The target was the thermostable hemolysin from Hyphomicrobiales.

Target sequence: MRVTIIPRNDDLRLRAEKLIAEVYARHYAARITTFPDTLVSRIGADNAIDCAAGLRFAADGFFSEVYLDAPVDVLLSALRRHPVRRGKIFEVTSLASRAPQLVGSFLRKIIACGEAAGFEWAVFTATAPLKALLERLNLPLAPLADADRSRVANPEAWGSYYTLAPRVYAVHRDGIGACMGRQARASAHG

Starting nanobody, numbered sequentially along its chain: QVQLQESGGGLVQAGGSLRLSCAASGSISSILHDGWYRQAPGKQRELLASITYSGSTYYADSVKDRFTISRDNAKNTVYLQINSLKPEDTAVYYCNSLVILRNLDLEGYWGQGTQVTVSS

Structure prediction before any mutation:
Amino acid sequence: MRVTIIPRNDDLRLRAEKLIAEVYARHYAARITTFPDTLVSRIGADNAIDCAAGLRFAADGFFSEVYLDAPVDVLLSALRRHPVRRGKIFEVTSLASRAPQLVGSFLRKIIACGEAAGFEWAVFTATAPLKALLERLNLPLAPLADADRSRVANPEAWGSYYTLAPRVYAVHRDGIGACMGRQARASAHG
Amino acid sequence: QVQLQESGGGLVQAGGSLRLSCAASGSISSILHDGWYRQAPGKQRELLASITYSGSTYYADSVKDRFTISRDNAKNTVYLQINSLKPEDTAVYYCNSLVILRNLDLEGYWGQGTQVTVSS
Repeated sequence: MRVTIIPRNDDLRLRAEKLIAEVYARHYAARITTFPDTLVSRIGADNAIDCAAGLRFAADGFFSEVYLDAPVDVLLSALRRHPVRRGKIFEVTSLASRAPQLVGSFLRKIIACGEAAGFEWAVFTATAPLKALLERLNLPLAPLADADRSRVANPEAWGSYYTLAPRVYAVHRDGIGACMGRQARASAHG
Repeated sequence: QVQLQESGGGLVQAGGSLRLSCAASGSISSILHDGWYRQAPGKQRELLASITYSGSTYYADSVKDRFTISRDNAKNTVYLQINSLKPEDTAVYYCNSLVILRNLDLEGYWGQGTQVTVSS
């Protein structure tokens, strides 16, 4: 399925923001009113937005680092016992989908495009239900830290989000390539 | 559907400067992220600098005082100004881009590279 990007001053931008806000309100009673500068969307057959997410790059800073005790590239370098350069990391934020079965293919496409553009790691914060879904879809998650609500300025805007035990995770391109290859040749969700 | 073409490389004496260009052509709607890399013989490809859609920049520590990335949106061209060149800067320099195509698809691309050679 195709993934489209909606930077700014675009009718699709407003619709992607609406999807994110509605999904977070439905699942968490959250009031999300600000969005990353870069949004990507999955467009369904009827031109409806099925999925949306934010992308952040090293130059933007990574929101999930608010939960970490060291920069994410330092933590990943220690984990891999090999230098991980900050500019080769990107972050997926504000991930939203109309249906759970679409999340895996959407995230895989984003990460595959990142790999094609020279990125080696994707980082994101996921609640325990989302983490469990991604694991059932064979996405290899490396945990980095708990996402403690005390680390953000306005945790009440997130509603019940922090009761779902969110954690910061990372995914390496090699794990995605192996997973993507098997998924492309076998069943949709393996 | 998109081609990236680097230019501006060449032979230069130590202490000199070059301006590298990466022109993107094809069915482009937006360029979300541009990066400049280099690869010396026998070494791994190294990220030097990047610039986002909004104009925010990132530099590797090894080059942040000597290199400057910029972009001309009207020309779909990203530049790398490389100053105070040293023999260890000798490498093939590559650009890459994460783009939205006119058909709204997301794709990543690499250029073919331009040689920079710094004589001592």

The structures and binding effects described here, however plausible, were computed and not measured.

## Candidate 1: L106→V

L106, in the binder's CDR3, rested against target C113. When it was shortened to valine, predicted affinity fell sharply, and the starting design was kept. The model found no reliable bound arrangement, so the cause could only be inferred: valine may have been too short to fill the space beside target C113.

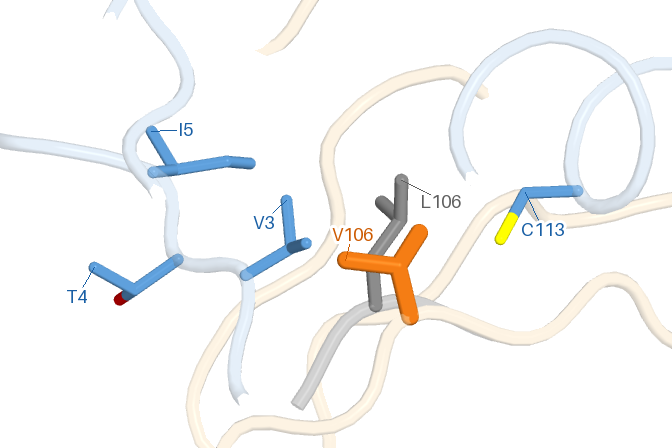
L106→V, with the old side chain in gray, the new one in orange, and target V3, T4, I5 and C113 in blue. Each close-up shows one of several predicted models, with close polar atoms joined by dashes; the description keeps to bonds found in a majority of the models.

## Candidate 2: L32→I, L98→I and L104→I

Three binder leucines became isoleucines. L32 in CDR1 had touched target T38. In CDR3, L98 had packed against target F57, C113 and A117, while L104 had grazed target R2, V3 and L12.

The combination was predicted to be damaging and was dropped. I32 now met target I5, I104 met target T4, and I98 exchanged target C113 for F119. In the binder's framework, W110 gained contact with target A117, but Y37 lost its hydrogen bond to the target G118 backbone. Isoleucine branches closer to the backbone and may have fitted less well, though no single substitution could be blamed.

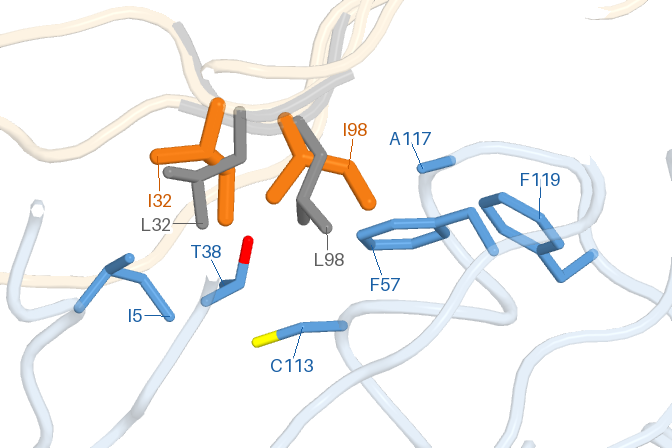
L98→I and L32→I with target I5, T38, F57, C113, A117 and F119.

## Candidate 3: L98→V

Binder L98, which lay against target F57, C113 and A117, was next changed on its own. Valine was predicted to be severely damaging relative to the starting design, so leucine stayed. No dependable complex emerged. This largely nonpolar patch probably needed the reach and shape of leucine.

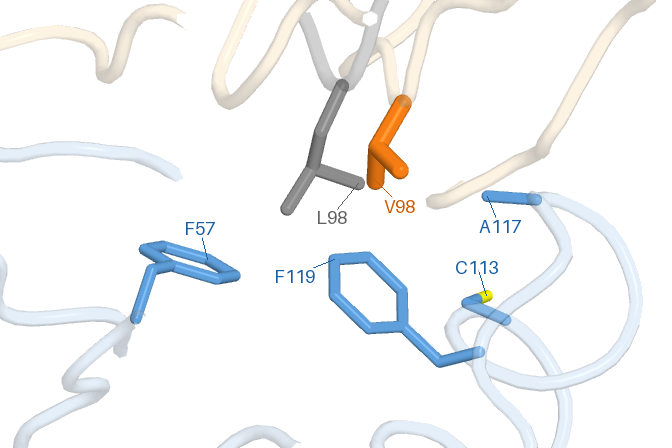
L98→V beside target F57, C113, A117 and F119.

## Candidate 4: E107→G

E107 in the binder's CDR3 made only glancing contact with target K109. With glycine in its place, predicted affinity rose, and this became the best design so far.

G107 merely brushed target C113, but contacts appeared elsewhere: binder S30 and Y53 against target I5, and binder I100 against target V3. Glycine allows backbone conformations that other residues resist, which may have let the loops settle closer to the target.

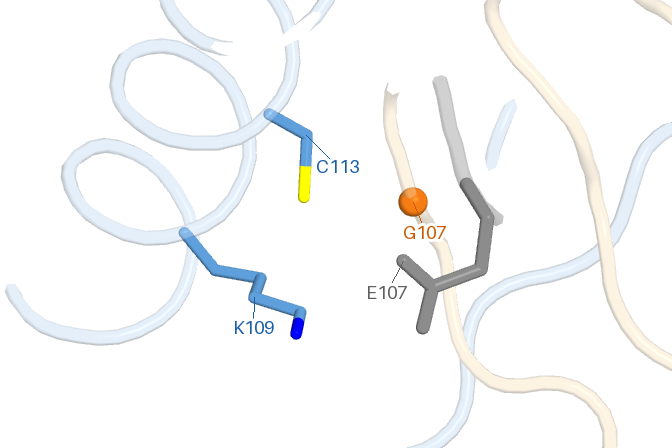
E107→G near target K109 and C113.

## Candidate 5: N103→D

Binder N103, in CDR3, scarcely reached target R2. Aspartate left predicted affinity essentially level with the best design so far and was not adopted. Despite its negative charge, D103 formed no salt bridge with the arginine. Binder L104 gained contact with target T4 while binder S30 and Y53 left target I5, shifts that may have offset each other.

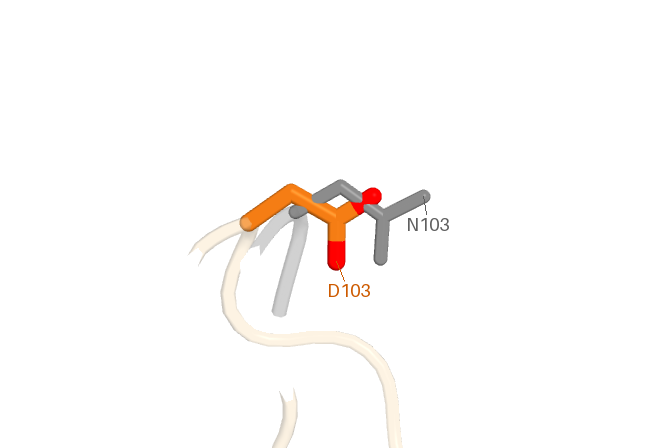
N103→D, with no target residue near enough to be drawn.

## Candidate 6: S56→K, N103→D and L104→G

Binder S56, in CDR2, touched target A59. In CDR3, N103 grazed target R2, while L104 lay against that arginine and shared a backbone hydrogen bond with target V3.

Together the substitutions were predicted to be advantageous, and all three were carried forward. K56 kept the contact with target A59 and formed salt bridges with target D37 and D60, while binder S54 gained a hydrogen bond to target D37. D103 stayed peripheral, and G104 preserved the backbone bond, which needs no side chain. A positive charge beside the target's aspartates was a plausible source of the gain, but this candidate alone could not establish that.

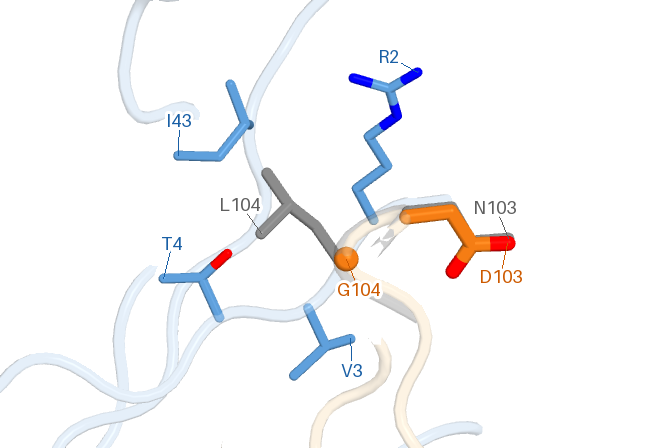
L104→G and N103→D with target R2, V3, T4 and I43.

## Candidate 7: L32→K, G104→N and D105→F

In the best design so far, binder L32 touched target I5, G104 bonded to the target V3 backbone, and its CDR3 neighbor D105 formed a salt bridge with target K109.

Predicted affinity fell steeply, and the candidate was set aside. K32 moved to target T38, N104 met target T4 without the former backbone bond, and F105 leaned on target R2 with no salt bridge. Losing these polar links, or placing a charge near nonpolar target I5, could each have contributed.

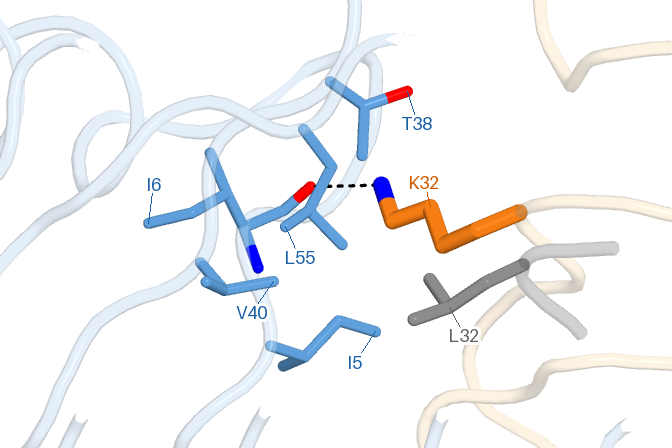
L32→K among target I5, I6, T38, V40 and L55.

## Candidate 8: Y58→G, L98→I and G108→S

Binder Y58, in CDR2, covered target A58, A59, R86 and G87 and hydrogen-bonded to the G87 backbone. In CDR3, L98 contacted target F57, C113 and A117, and G108 lay just within reach of target C113, A116 and A117.

This set was predicted to be highly damaging and was discarded. G58 retained only a faint contact with target A59, and I98 touched only target A117. S108 packed against target A116 and A117 and bonded to the A117 backbone, while nearby hydrogen bonds from binder Y37 and N96 were redirected or lost. The reduced packing at binder positions 58 and 98 probably mattered, although the three effects were not separated.

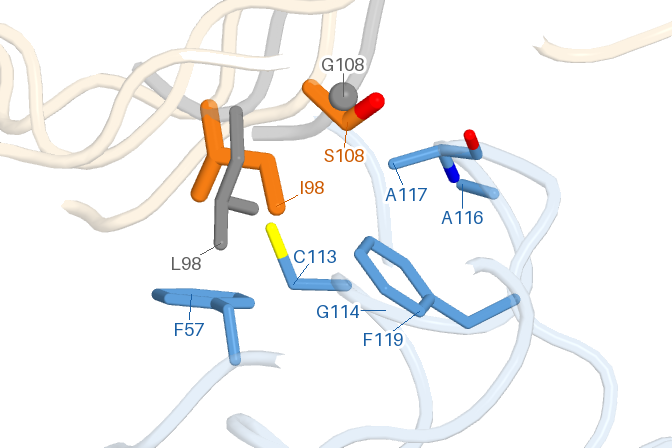
L98→I and G108→S with target F57, C113, G114, A116, A117 and F119.

## Candidate 9: K56→S

Binder K56, which touched target A59 and paired with target D37 and D60, was returned to serine. Predicted affinity fell, so lysine was retained. Serine touched only target A59, and the hydrogen bond from binder S54 to target D37 also disappeared. This reversal isolated position 56 and supported the inference that a long, positive side chain suited the acidic patch.

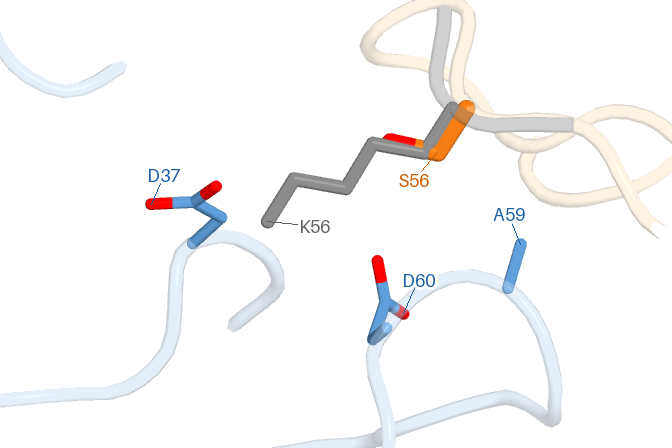
K56→S beside target D37, A59 and D60.

## Candidate 10: S30→R

S30 in the binder's CDR1 sat against target I5. Arginine was predicted to be tolerated, with no clear advantage, and serine was kept. R30 touched the same target residue, suggesting that its extra length and charge found no useful partner.

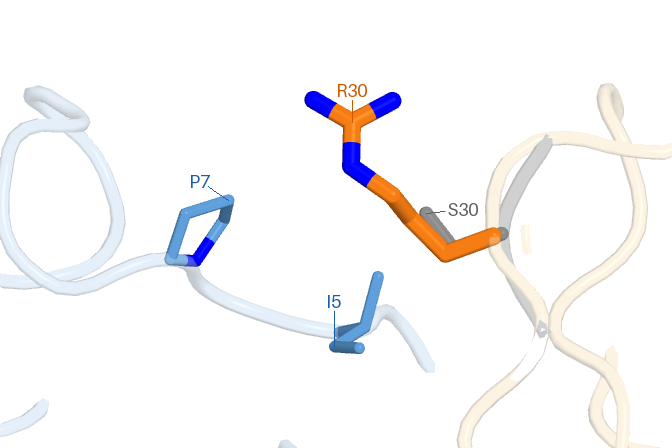
S30→R near target I5 and P7.

## Candidate 11: G108→L

Binder G108 skimmed the target helix at C113, A116 and A117. Introducing leucine brought a large fall in predicted affinity, and the substitution was rejected. The binder could no longer be placed with confidence. There may have been too little room beside the helix, or the loop may have depended on glycine's flexibility.

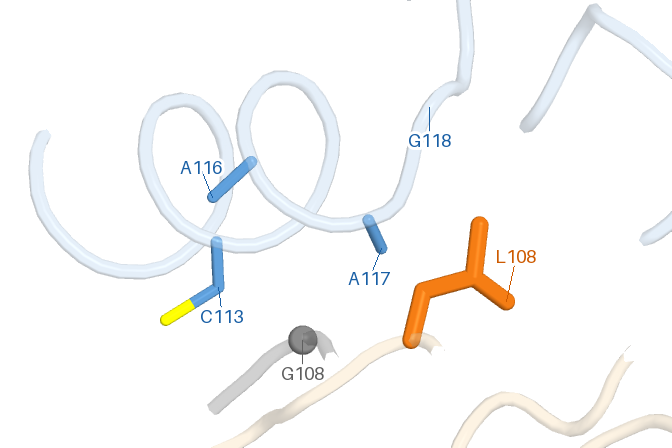
G108→L with target C113, A116, A117 and G118.

## Candidate 12: L32→Y

Binder L32, in contact with target I5, was enlarged to tyrosine. Predicted affinity hardly moved, and the best design so far stood.

Y32 spread across target I5, P7 and T38 and hydrogen-bonded to T38. CDR3 contacts shifted, while binder S54 lost its bond to target D37 and binder K56 its packing against target D60. The local gains may have been cancelled by losses elsewhere.

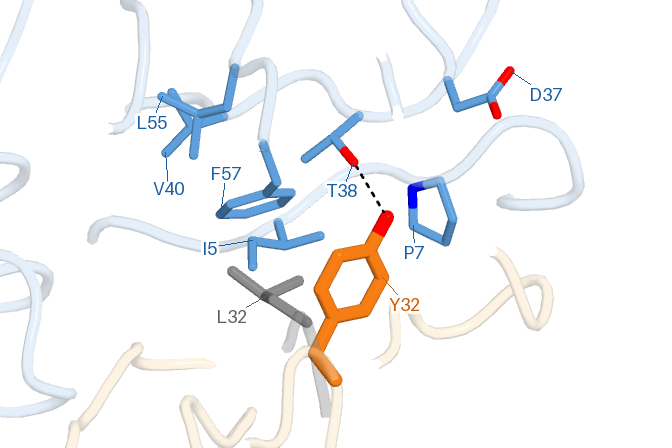
L32→Y amid target I5, P7, D37, T38, V40, L55 and F57.

## Candidate 13: S30→D

Binder S30, still against target I5, was changed to aspartate. The substitution was predicted to be neutral and was not carried forward. D30 kept that contact, and binder R45 gained a backbone hydrogen bond with target K88. Since either charge was tolerated, position 30 appeared to have little side-chain preference.

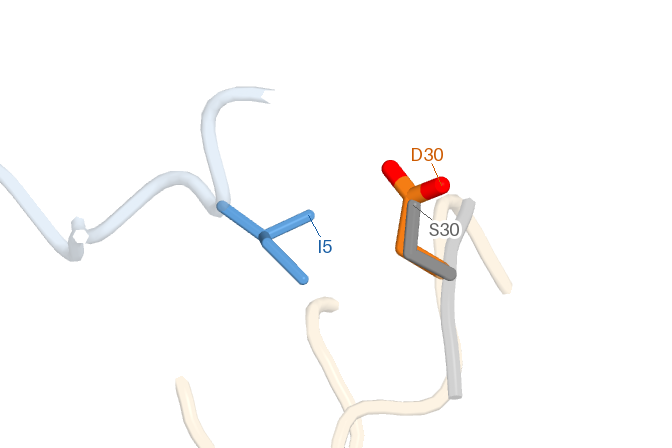
S30→D next to target I5.

## Candidate 14: H33→R, K56→S and L106→F

Binder H33, in CDR1, lay against target F57 and F119. Binder K56 paired with target D37 and D60, and binder L106 contacted target V3 and C113.

Predicted affinity fell far below that of the best design so far, and none of the three was kept. R33 and F106 retained their predecessors' partners, but S56 lacked the salt bridges and binder Y37 lost its bond to target G118. Because K56→S alone had cost less, arginine, phenylalanine or both probably fitted poorly despite touching the same residues.

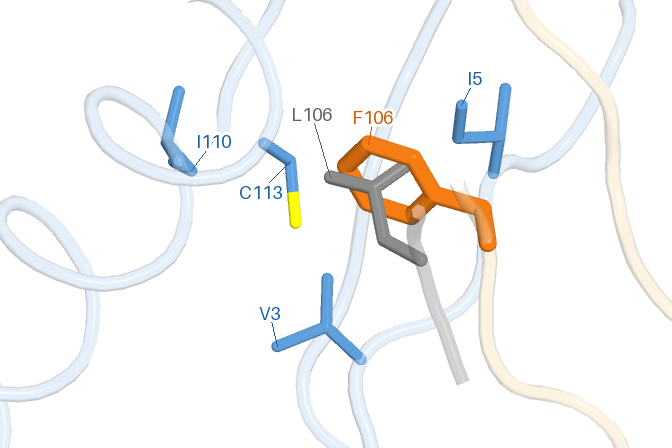
L106→F with target V3, I5, I110 and C113.

## Candidate 15: L32→N

Binder L32, resting on target I5, was replaced by asparagine, a polar residue of similar shape. Predicted affinity rose, making this the best design so far.

N32 still touched target I5, and the main differences lay in CDR3. Binder G104 traded its backbone bond with target V3 for one with T4, while binder D105 gained contact with target R2 and a hydrogen bond to the target V3 backbone. Binder K56 lost its packing against target D60 but kept the salt bridge. A better alignment of CDR3 along the target strand may have helped; the contacts of N32 itself did not explain the gain.

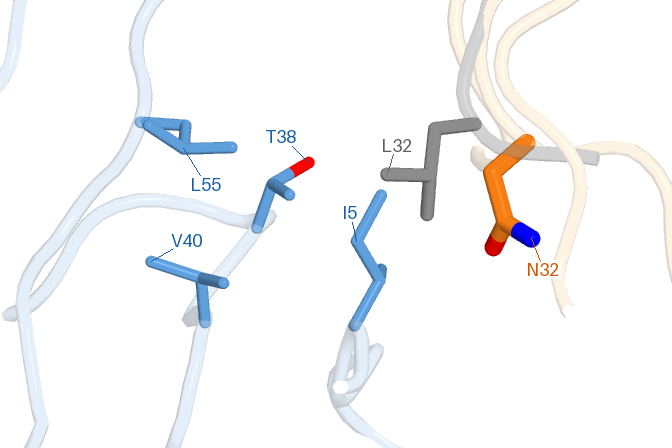
L32→N near target I5, T38, V40 and L55.

## Candidate 16: D105→S

Binder D105 now touched target R2, bonded to the target V3 backbone and formed a salt bridge with target K109. Serine was predicted to be damaging, and aspartate stayed. S105 preserved only the contact with target R2, presumably because a short, neutral side chain could not sustain the polar interactions.

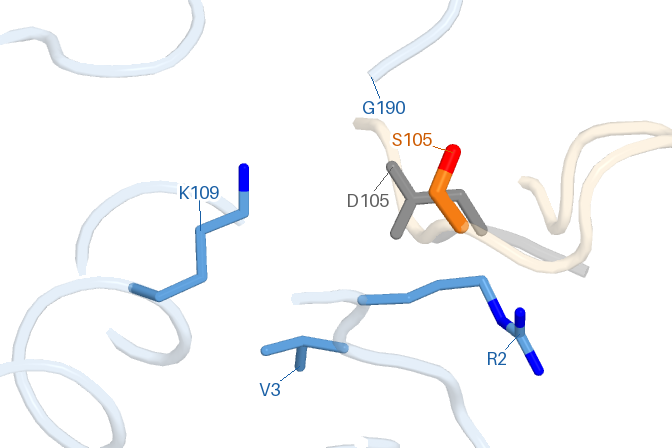
D105→S with target R2, V3, K109 and G190.

## The final design and the target's preferences

Candidate 15 was the best overall. It carried L32→N, S56→K, N103→D, L104→G and E107→G, and its predicted affinity was far above that of the starting design, in a confidently modelled complex.

Final sequence: QVQLQESGGGLVQAGGSLRLSCAASGSISSINHDGWYRQAPGKQRELLASITYSGKTYYADSVKDRFTISRDNAKNTVYLQINSLKPEDTAVYYCNSLVILRDGDLGGYWGQGTQVTVSS

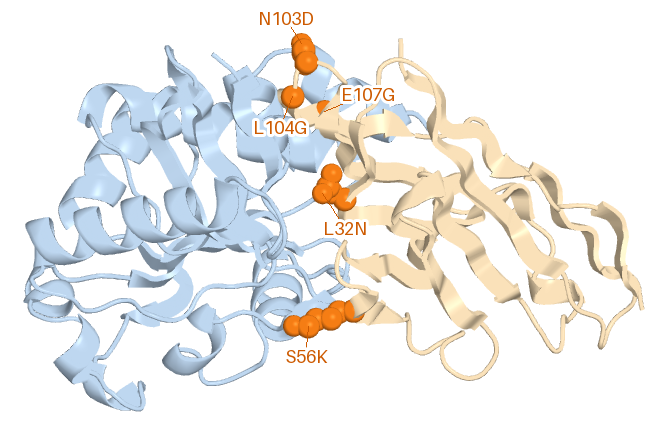
The final complex, with the target in pale blue, the binder in pale orange and the side chains that differ from the start as orange spheres.

The predictions favored a nonpolar center, with leucine at binder position 98 against target F57, C113 and A117, and leucine at 106 against target V3, I5 and C113. Around it they favored matched charges: lysine at binder position 56 for target D37 and D60, and aspartate at 105 for target K109. The rings of binder H33 and Y58 covered target F57 and F119 and the target loop at R86 and G87, respectively, though neither was varied alone. Framework residues Y37 and W110, never varied, hydrogen-bonded to the target backbone.

In the binder's loops, the predictions preferred glycine at 107 and 108 and asparagine at 32, and were indifferent to the charges tried at 30 and 103. They argued against shortening either central leucine to valine, putting a bulky residue at 108, or removing the charge at 56 or 105.